# Editing a nanobody against a Brevibacillus gamma carbonic anhydrase family protein

The starting design is a nanobody that sits against a helix near the C-terminus of its target, a gamma carbonic anhydrase family protein from Brevibacillus.

Target sequence: MKYILADKKPTVSPTAYIAPGANIIGDVAIDEYASVWFNAVLRGDTQGIRIGRGSNVQDGTVIHVDSRYPTVIGSDVTIGHSAIVHGCTIADRVIVGMGSIIMDGAVIGEHTIIGSGTVIPAGKTYPPGVLILGSPGKVIRDLTPEEIEKIVISAQIYKDRGIQYRSDLQQIEA

Starting nanobody: DVQLQESGGGLVQAGGSLRLSCAASGSFSDFDAVGWWRQAPGKEREFVARILKSGSTSLADSVKGRFTISIDSAENTLALQMNRLKPEDTAVYYCFAYREEFYWGQGTQVTVSS

This is the structural model for those sequences.
């Protein structure tokens, strides 16, 4: 479901996939081949939300903003199931592991993996090309070339899955 | 465990063609991605081509239009057709398969002479 909030209206690319049960409210921009999956909530009321080309927002993830900070997500980003992404900036080609929490003002560099269940403290900036784990999130090491390829593969898989679901998903009548 | 074995490498003149093959102990259809990387002397491994489980293919910009990647499901072999080869294509070519982690072959040498 897409919702206008006063003068704030979602802008969703025709090539993006929005799954049933996803809720998109207000100032939310979703770029080409991006996807938002079942029961995700993107609420752009006090600031905007931007989802870059080819990025995926998986099932049950909540994206919100802060009055001081929009949420800006780059291209080819994977945001795993049931994450909380709140008022932060995520550069291109990042994996946000399922169940992670990313707080206001945080900045995540490109080509980075945030492990499942990681808590990124407010206002923290992390360099590109690293593995981040824990609560609070700490840089553990640089990513290997294989891990960087995994980020690319993940985004491509979800782009293809969005195309498939757009054509093949059928609701069963009650 | 997954076993991958490359074949078809060798010496070829610039402008020539080679076809690399990769055999797997398990079905390629069981992986999320399969493909080829290469490593030139003194350089890091670099991506060449991949096929996703969906059938979608991707090639590195440096090989687009010259290389073709395919799977023969009946023979369970992954192939890389390399046309209009250049000296800069000289490398060890590695077959890979990905499911939660990467599995690699031992590599096959391709040498392109002027």
């Amino acid at each position: 479901m897409k919702y206008i909030l006063a003068d704030k209206k979602p802008t969703v690319s025709p090539t993006a996939y929005i799954a049933p049960g996803a809720n998109i409210i207000g100032d939310v921009a979703i770029d080409e081949y991006a996807s938002v999956w079942f029961n995700a909530v993107l609420r752009g009321d006090t600031q905007g939300i931007r989802i870059g080309r080819g990025s995926n927002v998986q099932d049950g993830t909540v994206i919100h903003v802060d009055s001081r900070y929009p949420t800006v997500i780059g291209s080819d980003v994977t945001i795993g199931h049931s994450a909380i992404v709140h008022g932060c900036t995520i550069a291109d080609r990042v994996i946000v592991g399922m169940g992670s929490i990313i707080m206001d003002g945080a900045v995540i560099g490109e080509h980075t993996i945030i492990g499942s269940g990681t808590v990124i403290p407010a206002g923290k900036t992390y360099p590109p090309g690293v593995l981040i784990l824990g609560s609070p999130g700490k840089v553990i090491r640089d990513l290997t070339p294989e891990e960087i390829e995994k980020i690319v593969i993940s985004a491509q898989i979800y782009k293809d899955r969005g195309i498939q679901y757009r054509s093949d998903l059928q609701q069963i009548e009650a | 465990d997954v076993q991958l074995q490359e074949s078809g490498g060798g010496l070829v003149q610039a402008g020539g063609s080679l076809r690399l093959s990769c055999a797997a102990s398990g079905s390629f259809s069981d992986f999320d991605a399969v493909g080829w990387w290469r490593q030139a002397p003194g350089k890091e491994r670099e991506f060449v081509a991949r096929i996703l489980k969906s059938g979608s293919t991707s090639l590195a910009d440096s090989v687009k239009g010259r290389f073709t990647i395919s799977i023969d499901s009946a023979e369970n072999t992954l192939a890389l057709q390399m046309n209009r080869l250049k000296p800069e294509d000289t490398a060890v070519y590695y077959c890979f398969a990905y499911r939660e982690e990467f599995y690699w072959g031992q590599g096959t040498q391709v040498t392109v002479s002027s």

Numbering runs sequentially along each chain, without an antibody scheme. Every structure here, and every gain, loss or tie, is computed rather than measured.

The binder's A33 (CDR1), Y98 and F102 (both CDR3) gather around the target's hydrophobic I153. Framework residues W37 and W104 cover the start of the helix, around target P145 and E146. In CDR2, R50 forms a salt bridge with target E149, while S54 and S56 hydrogen-bond to target D160.

Each variant is built on the template, meaning the best design so far, and compared with it.

## 1. F102->Y

Should we expect F102->Y in CDR3 to change binding?

Result: Yes, it is predicted to be far worse.

The phenylalanine rests against target E146, E149 and I153. Tyrosine adds only a hydroxyl, yet this variant has no reliable placement, leaving no new contacts to explain the drop.

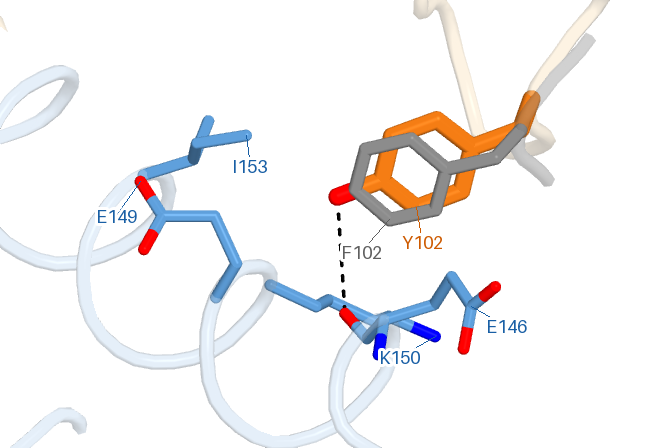
F102->Y beside target E146, E149, K150 and I153, with the old side chain gray, the new one orange and target residues blue. The close-ups each come from a single predicted structure, whose polar contacts are dashed; the description keeps to bonds found in a majority of the models.

## 2. A33->I

Does A33->I in CDR1 strengthen the binder's hold?

Result: No, predicted binding gets much weaker.

Alanine touches target I153, whereas the isoleucine variant cannot be placed with confidence. A branched side chain may be too bulky here.

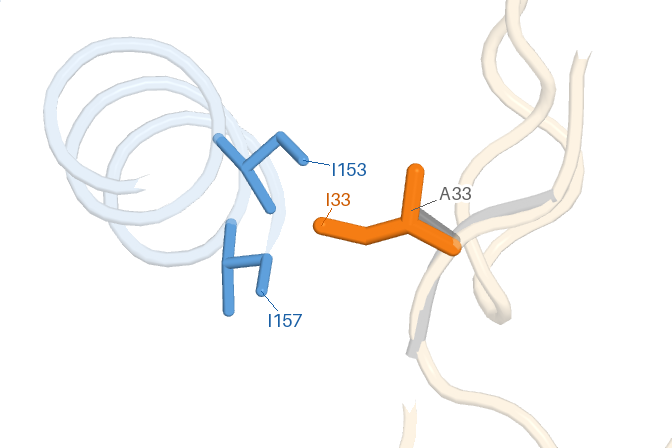
A33->I overlaid on the template's pose, near target I153 and I157.

## 3. R50->Y

Up, down or flat: binding after R50->Y in CDR2?

Result: Down, in the prediction.

Arginine's salt bridge to target E149 and hydrogen bond to Q156 give way to tyrosine lying against I153. Binder L52, Y98 and F102 pick up target D160, I157 and K150 respectively, but A33 and Y98 lose I153, and W37 loses P145. The new packing apparently cannot repay these losses.

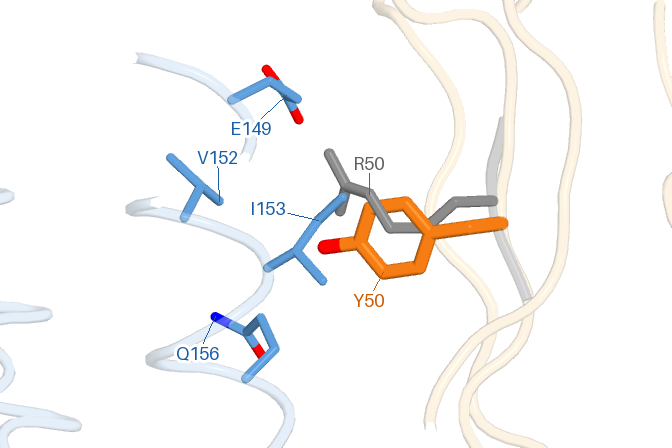
R50->Y with target E149, V152, I153 and Q156.

## 4. R50->F

Is R50->F likely to leave binding intact, or change it?

Result: Change it, with a large predicted loss.

No dependable pose emerges. Phenylalanine has neither the charge to pair with target E149 nor a hydrogen-bond donor for Q156, which may be why.

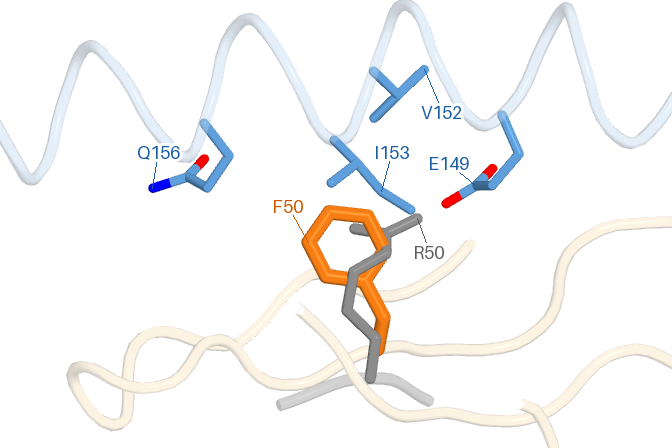
R50->F with target E149, V152, I153 and Q156.

## 5. F102->L

Does F102->L tighten the grip on the target?

Result: No, modelled binding is far weaker.

Leucine is still hydrophobic, but the binder's position becomes uncertain. The surface formed by target E146, E149 and I153 may suit a flat ring better.

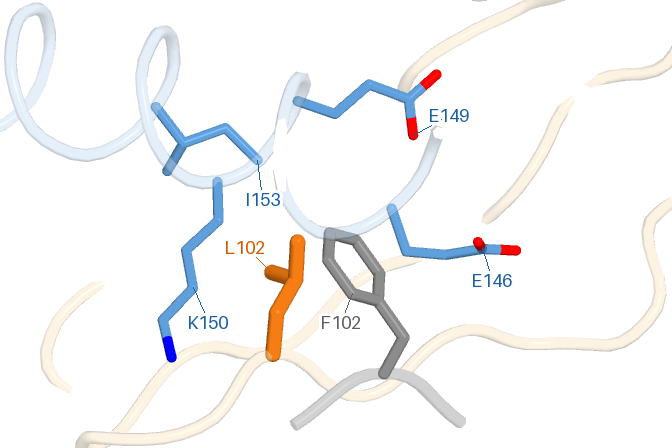
F102->L near target E146, E149, K150 and I153.

## 6. F102->P

Does binding rise, fall or hold after F102->P?

Result: It is predicted to fall sharply.

Proline removes the aromatic ring that meets the target helix and constrains the CDR3 backbone. Either could explain why no clear pose is found.

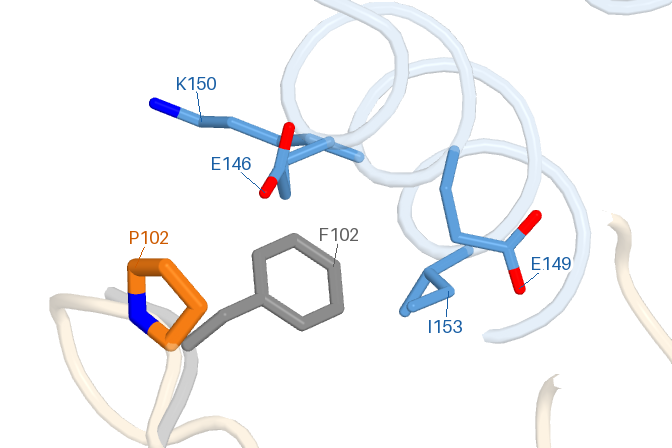
F102->P overlaid on the template's pose, near target E146, E149, K150 and I153.

## 7. Y98->W

Should we expect Y98->W in CDR3 to preserve binding or alter it?

Result: Alter it, for much weaker computed binding.

Tyrosine lies against target K150 and I153. The tryptophan variant has no trustworthy placement, perhaps because its larger ring system fits that space poorly.

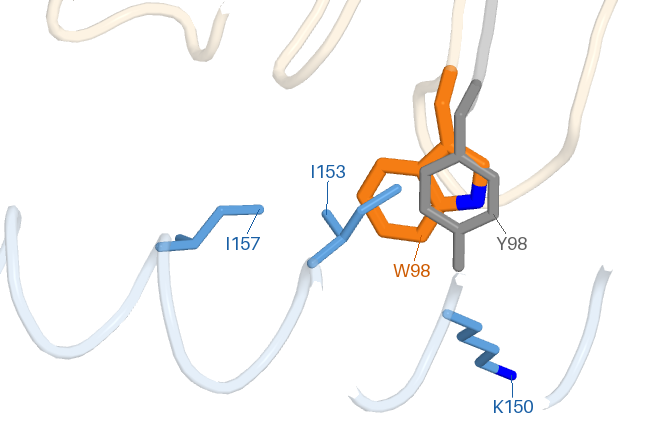
Y98->W with target K150, I153 and I157.

## 8. L52->R

Does L52->R in CDR2 strengthen binding?

Result: No, it is expected to weaken it greatly.

Leucine contacts target Q156. Although the acidic D160 is nearby, arginine yields no convincing pose. A long, flexible, charged chain may be a poor substitute for that packing.

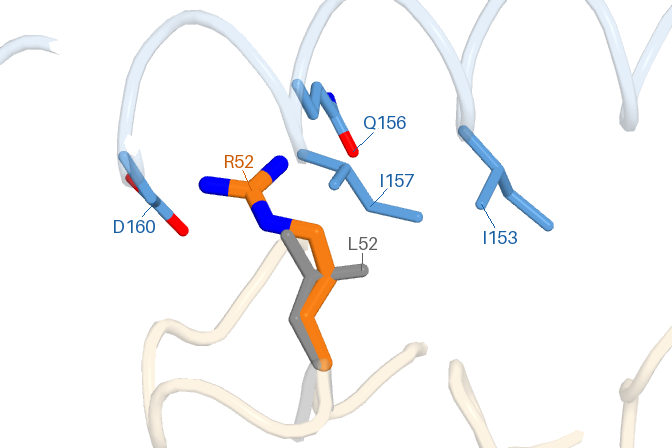
L52->R overlaid on the template's pose, near target I153, Q156, I157 and D160.

## 9. F102->Q

Up, down or flat: where does F102->Q take binding?

Result: Far down, as modelled.

The pose is unresolved. Glutamine is polar and flexible, and probably cannot replace a ring's broad contact with the helix around target E146.

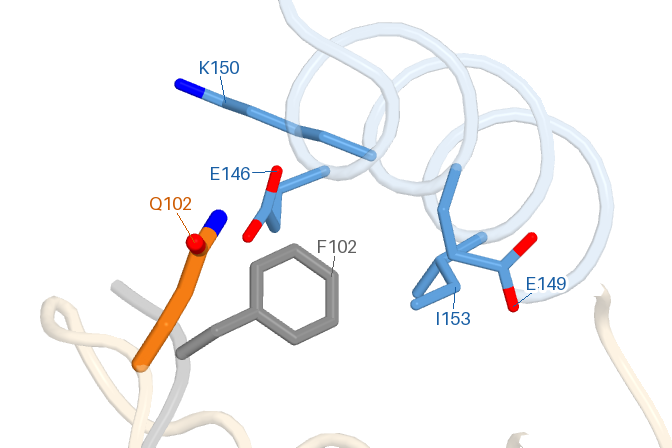
F102->Q overlaid on the template's pose, near target E146, E149, K150 and I153.

## 10. L52->I

Should L52->I leave binding intact, or change it?

Result: Change it, for the worse in the prediction.

Isoleucine branches closer to the backbone than leucine, which might disturb the fit against target Q156. With the variant's placement uncertain, contacts cannot confirm this.

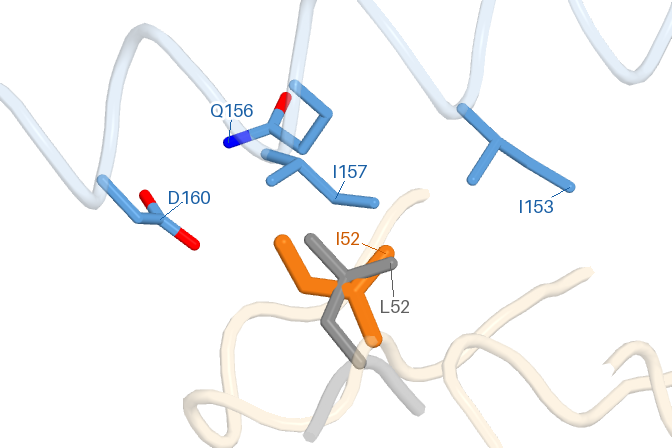
L52->I with target I153, Q156, I157 and D160.

## 11. R50->P

Does R50->P help the binder hold on?

Result: No, computed binding is much weaker.

Proline cannot reproduce arginine's bonds to target E149 and Q156, and it may distort the binder's strand too. No reliable pose results.

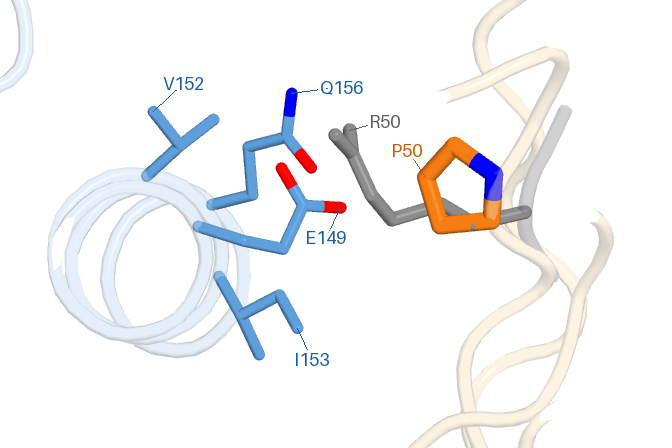
R50->P overlaid on the template's pose, near target E149, V152, I153 and Q156.

## 12. Y98->E

Is binding higher, lower or level after Y98->E?

Result: Much lower, by prediction.

Glutamate could in principle pair with target K150, but the binder finds no definite position. Trading the ring beside I153 for a negative charge near an acidic helix is probably costly.

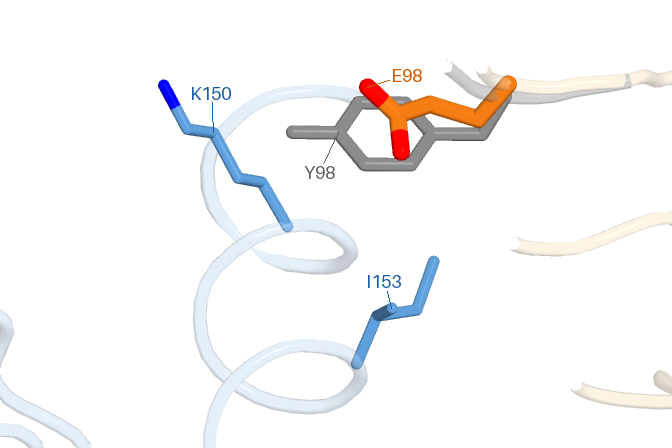
Y98->E overlaid on the template's pose, near target K150 and I153.

## 13. E100->G

Should we expect E100->G in CDR3 to leave binding intact, or change it?

Result: Leave it intact, with predicted binding about the same.

Neither glutamate nor glycine makes lasting contact with the target, which fits the tie. The starting design remains the template.

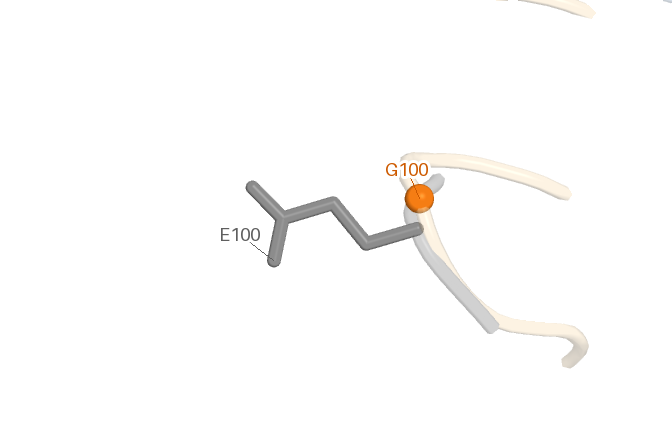
E100->G, with no target residue near enough to draw.

## 14. L52->Y

Does L52->Y strengthen the hold on the target?

Result: Yes, predicted binding is stronger.

Tyrosine keeps leucine's contact with target Q156 and also reaches I153. Binder R50 loses its hydrogen bond to Q156, but the ring's wider coverage seems to outweigh that. This variant becomes the template.

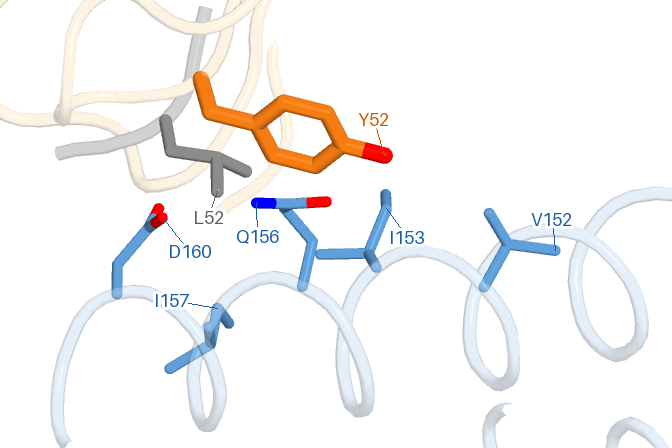
L52->Y with target V152, I153, Q156, I157 and D160.

## 15. F102->Y

Up, down or flat: binding after F102->Y on the template carrying Y52?

Result: Up, by a large predicted margin.

Where phenylalanine touches target E146, E149 and I153, tyrosine concentrates on E146, resting against it and hydrogen-bonding to its backbone. Binder E44 now meets target P145 and binder F47 meets E149, while W104 loses a hydrogen bond to E146.

The same edit fares far worse in variant 1, and the templates differ only at position 52. Its benefit therefore depends on Y52, perhaps through a subtle change in how the binder sits. Both tyrosines are carried forward.

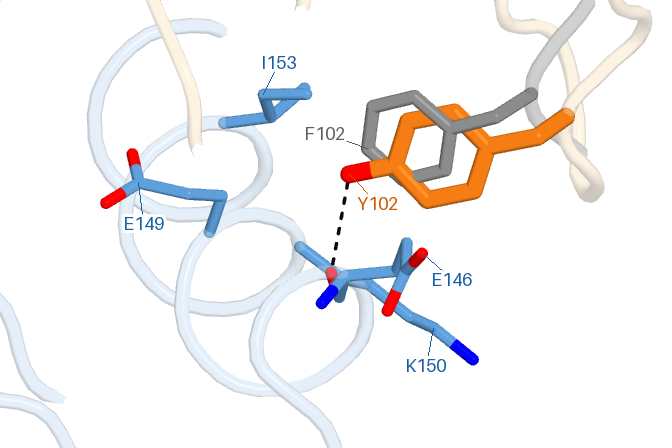
F102->Y with target E146, E149, K150 and I153.

## 16. S56->V

Is S56->V in CDR2 likely to preserve binding or change it?

Result: Change it, for the better as computed.

Serine in this template only grazes target Q156 and D160, and valine does likewise, so the contacts do not explain the gain. V56 joins the template.

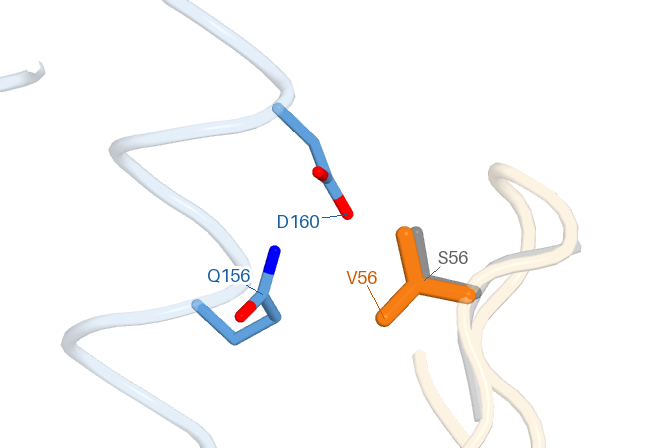
S56->V near target Q156 and D160.

## 17. Y102->K

Does Y102->K give the binder a firmer hold?

Result: No, predicted binding gets far weaker.

Lysine might seem a match for target E146, but the binder adopts a different pose, with K102 touching target S167 and hydrogen-bonding to its backbone. Losing the ring probably removes an anchor at E146. The template keeps Y102.

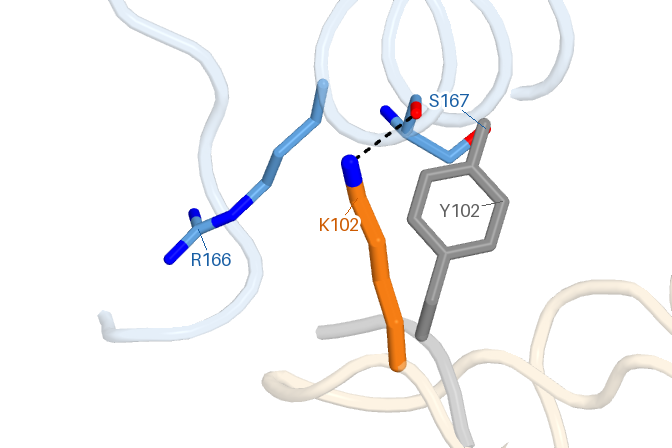
Y102->K near target R166 and S167, with the old binder overlaid on the new pose.

## What this target wants

The best design is variant 16, combining L52->Y, F102->Y and S56->V. It is predicted to bind far better than the start, and its interface is modelled with confidence.

Final nanobody: DVQLQESGGGLVQAGGSLRLSCAASGSFSDFDAVGWWRQAPGKEREFVARIYKSGVTSLADSVKGRFTISIDSAENTLALQMNRLKPEDTAVYYCFAYREEYYWGQGTQVTVSS

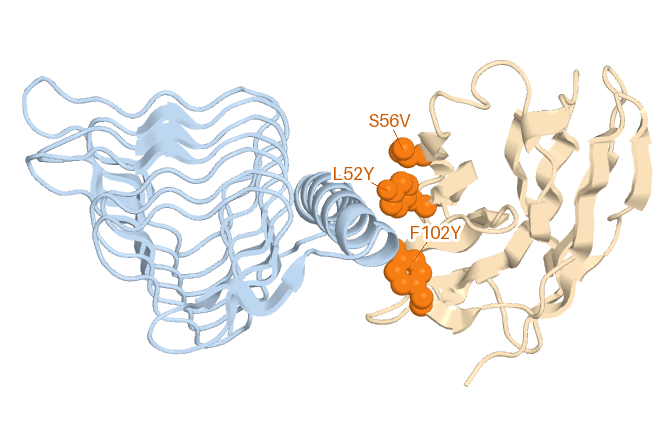
The final complex, with the target pale blue, the binder pale orange and the side chains changed from the start as orange spheres.

The predictions favor aromatic packing along the helix, supported by polar partners for its acidic residues. Tyrosine does best at binder position 52, against target I153 and Q156, and at 98, against K150 and I153. Position 102 favors an aromatic ring at target E146: phenylalanine alongside L52, but tyrosine once Y52 is present.

Arginine is preferred at binder position 50, probably for its salt bridge to target E149, and valine beats serine at 56 for unclear reasons. Binder S54 hydrogen-bonds to target D160, binder D32 touches I157, and framework W37, E44, F47 and W104 cover the patch of target P145, E146 and E149, though no variant tests these positions.

The predictions disfavor replacing R50 with an aromatic residue or proline, removing the aromatic ring at 102, and placing isoleucine at 33, arginine or isoleucine at 52, or tryptophan or glutamate at 98. They also suggest that a conservative edit rejected on one template can deserve another try once the interface has changed.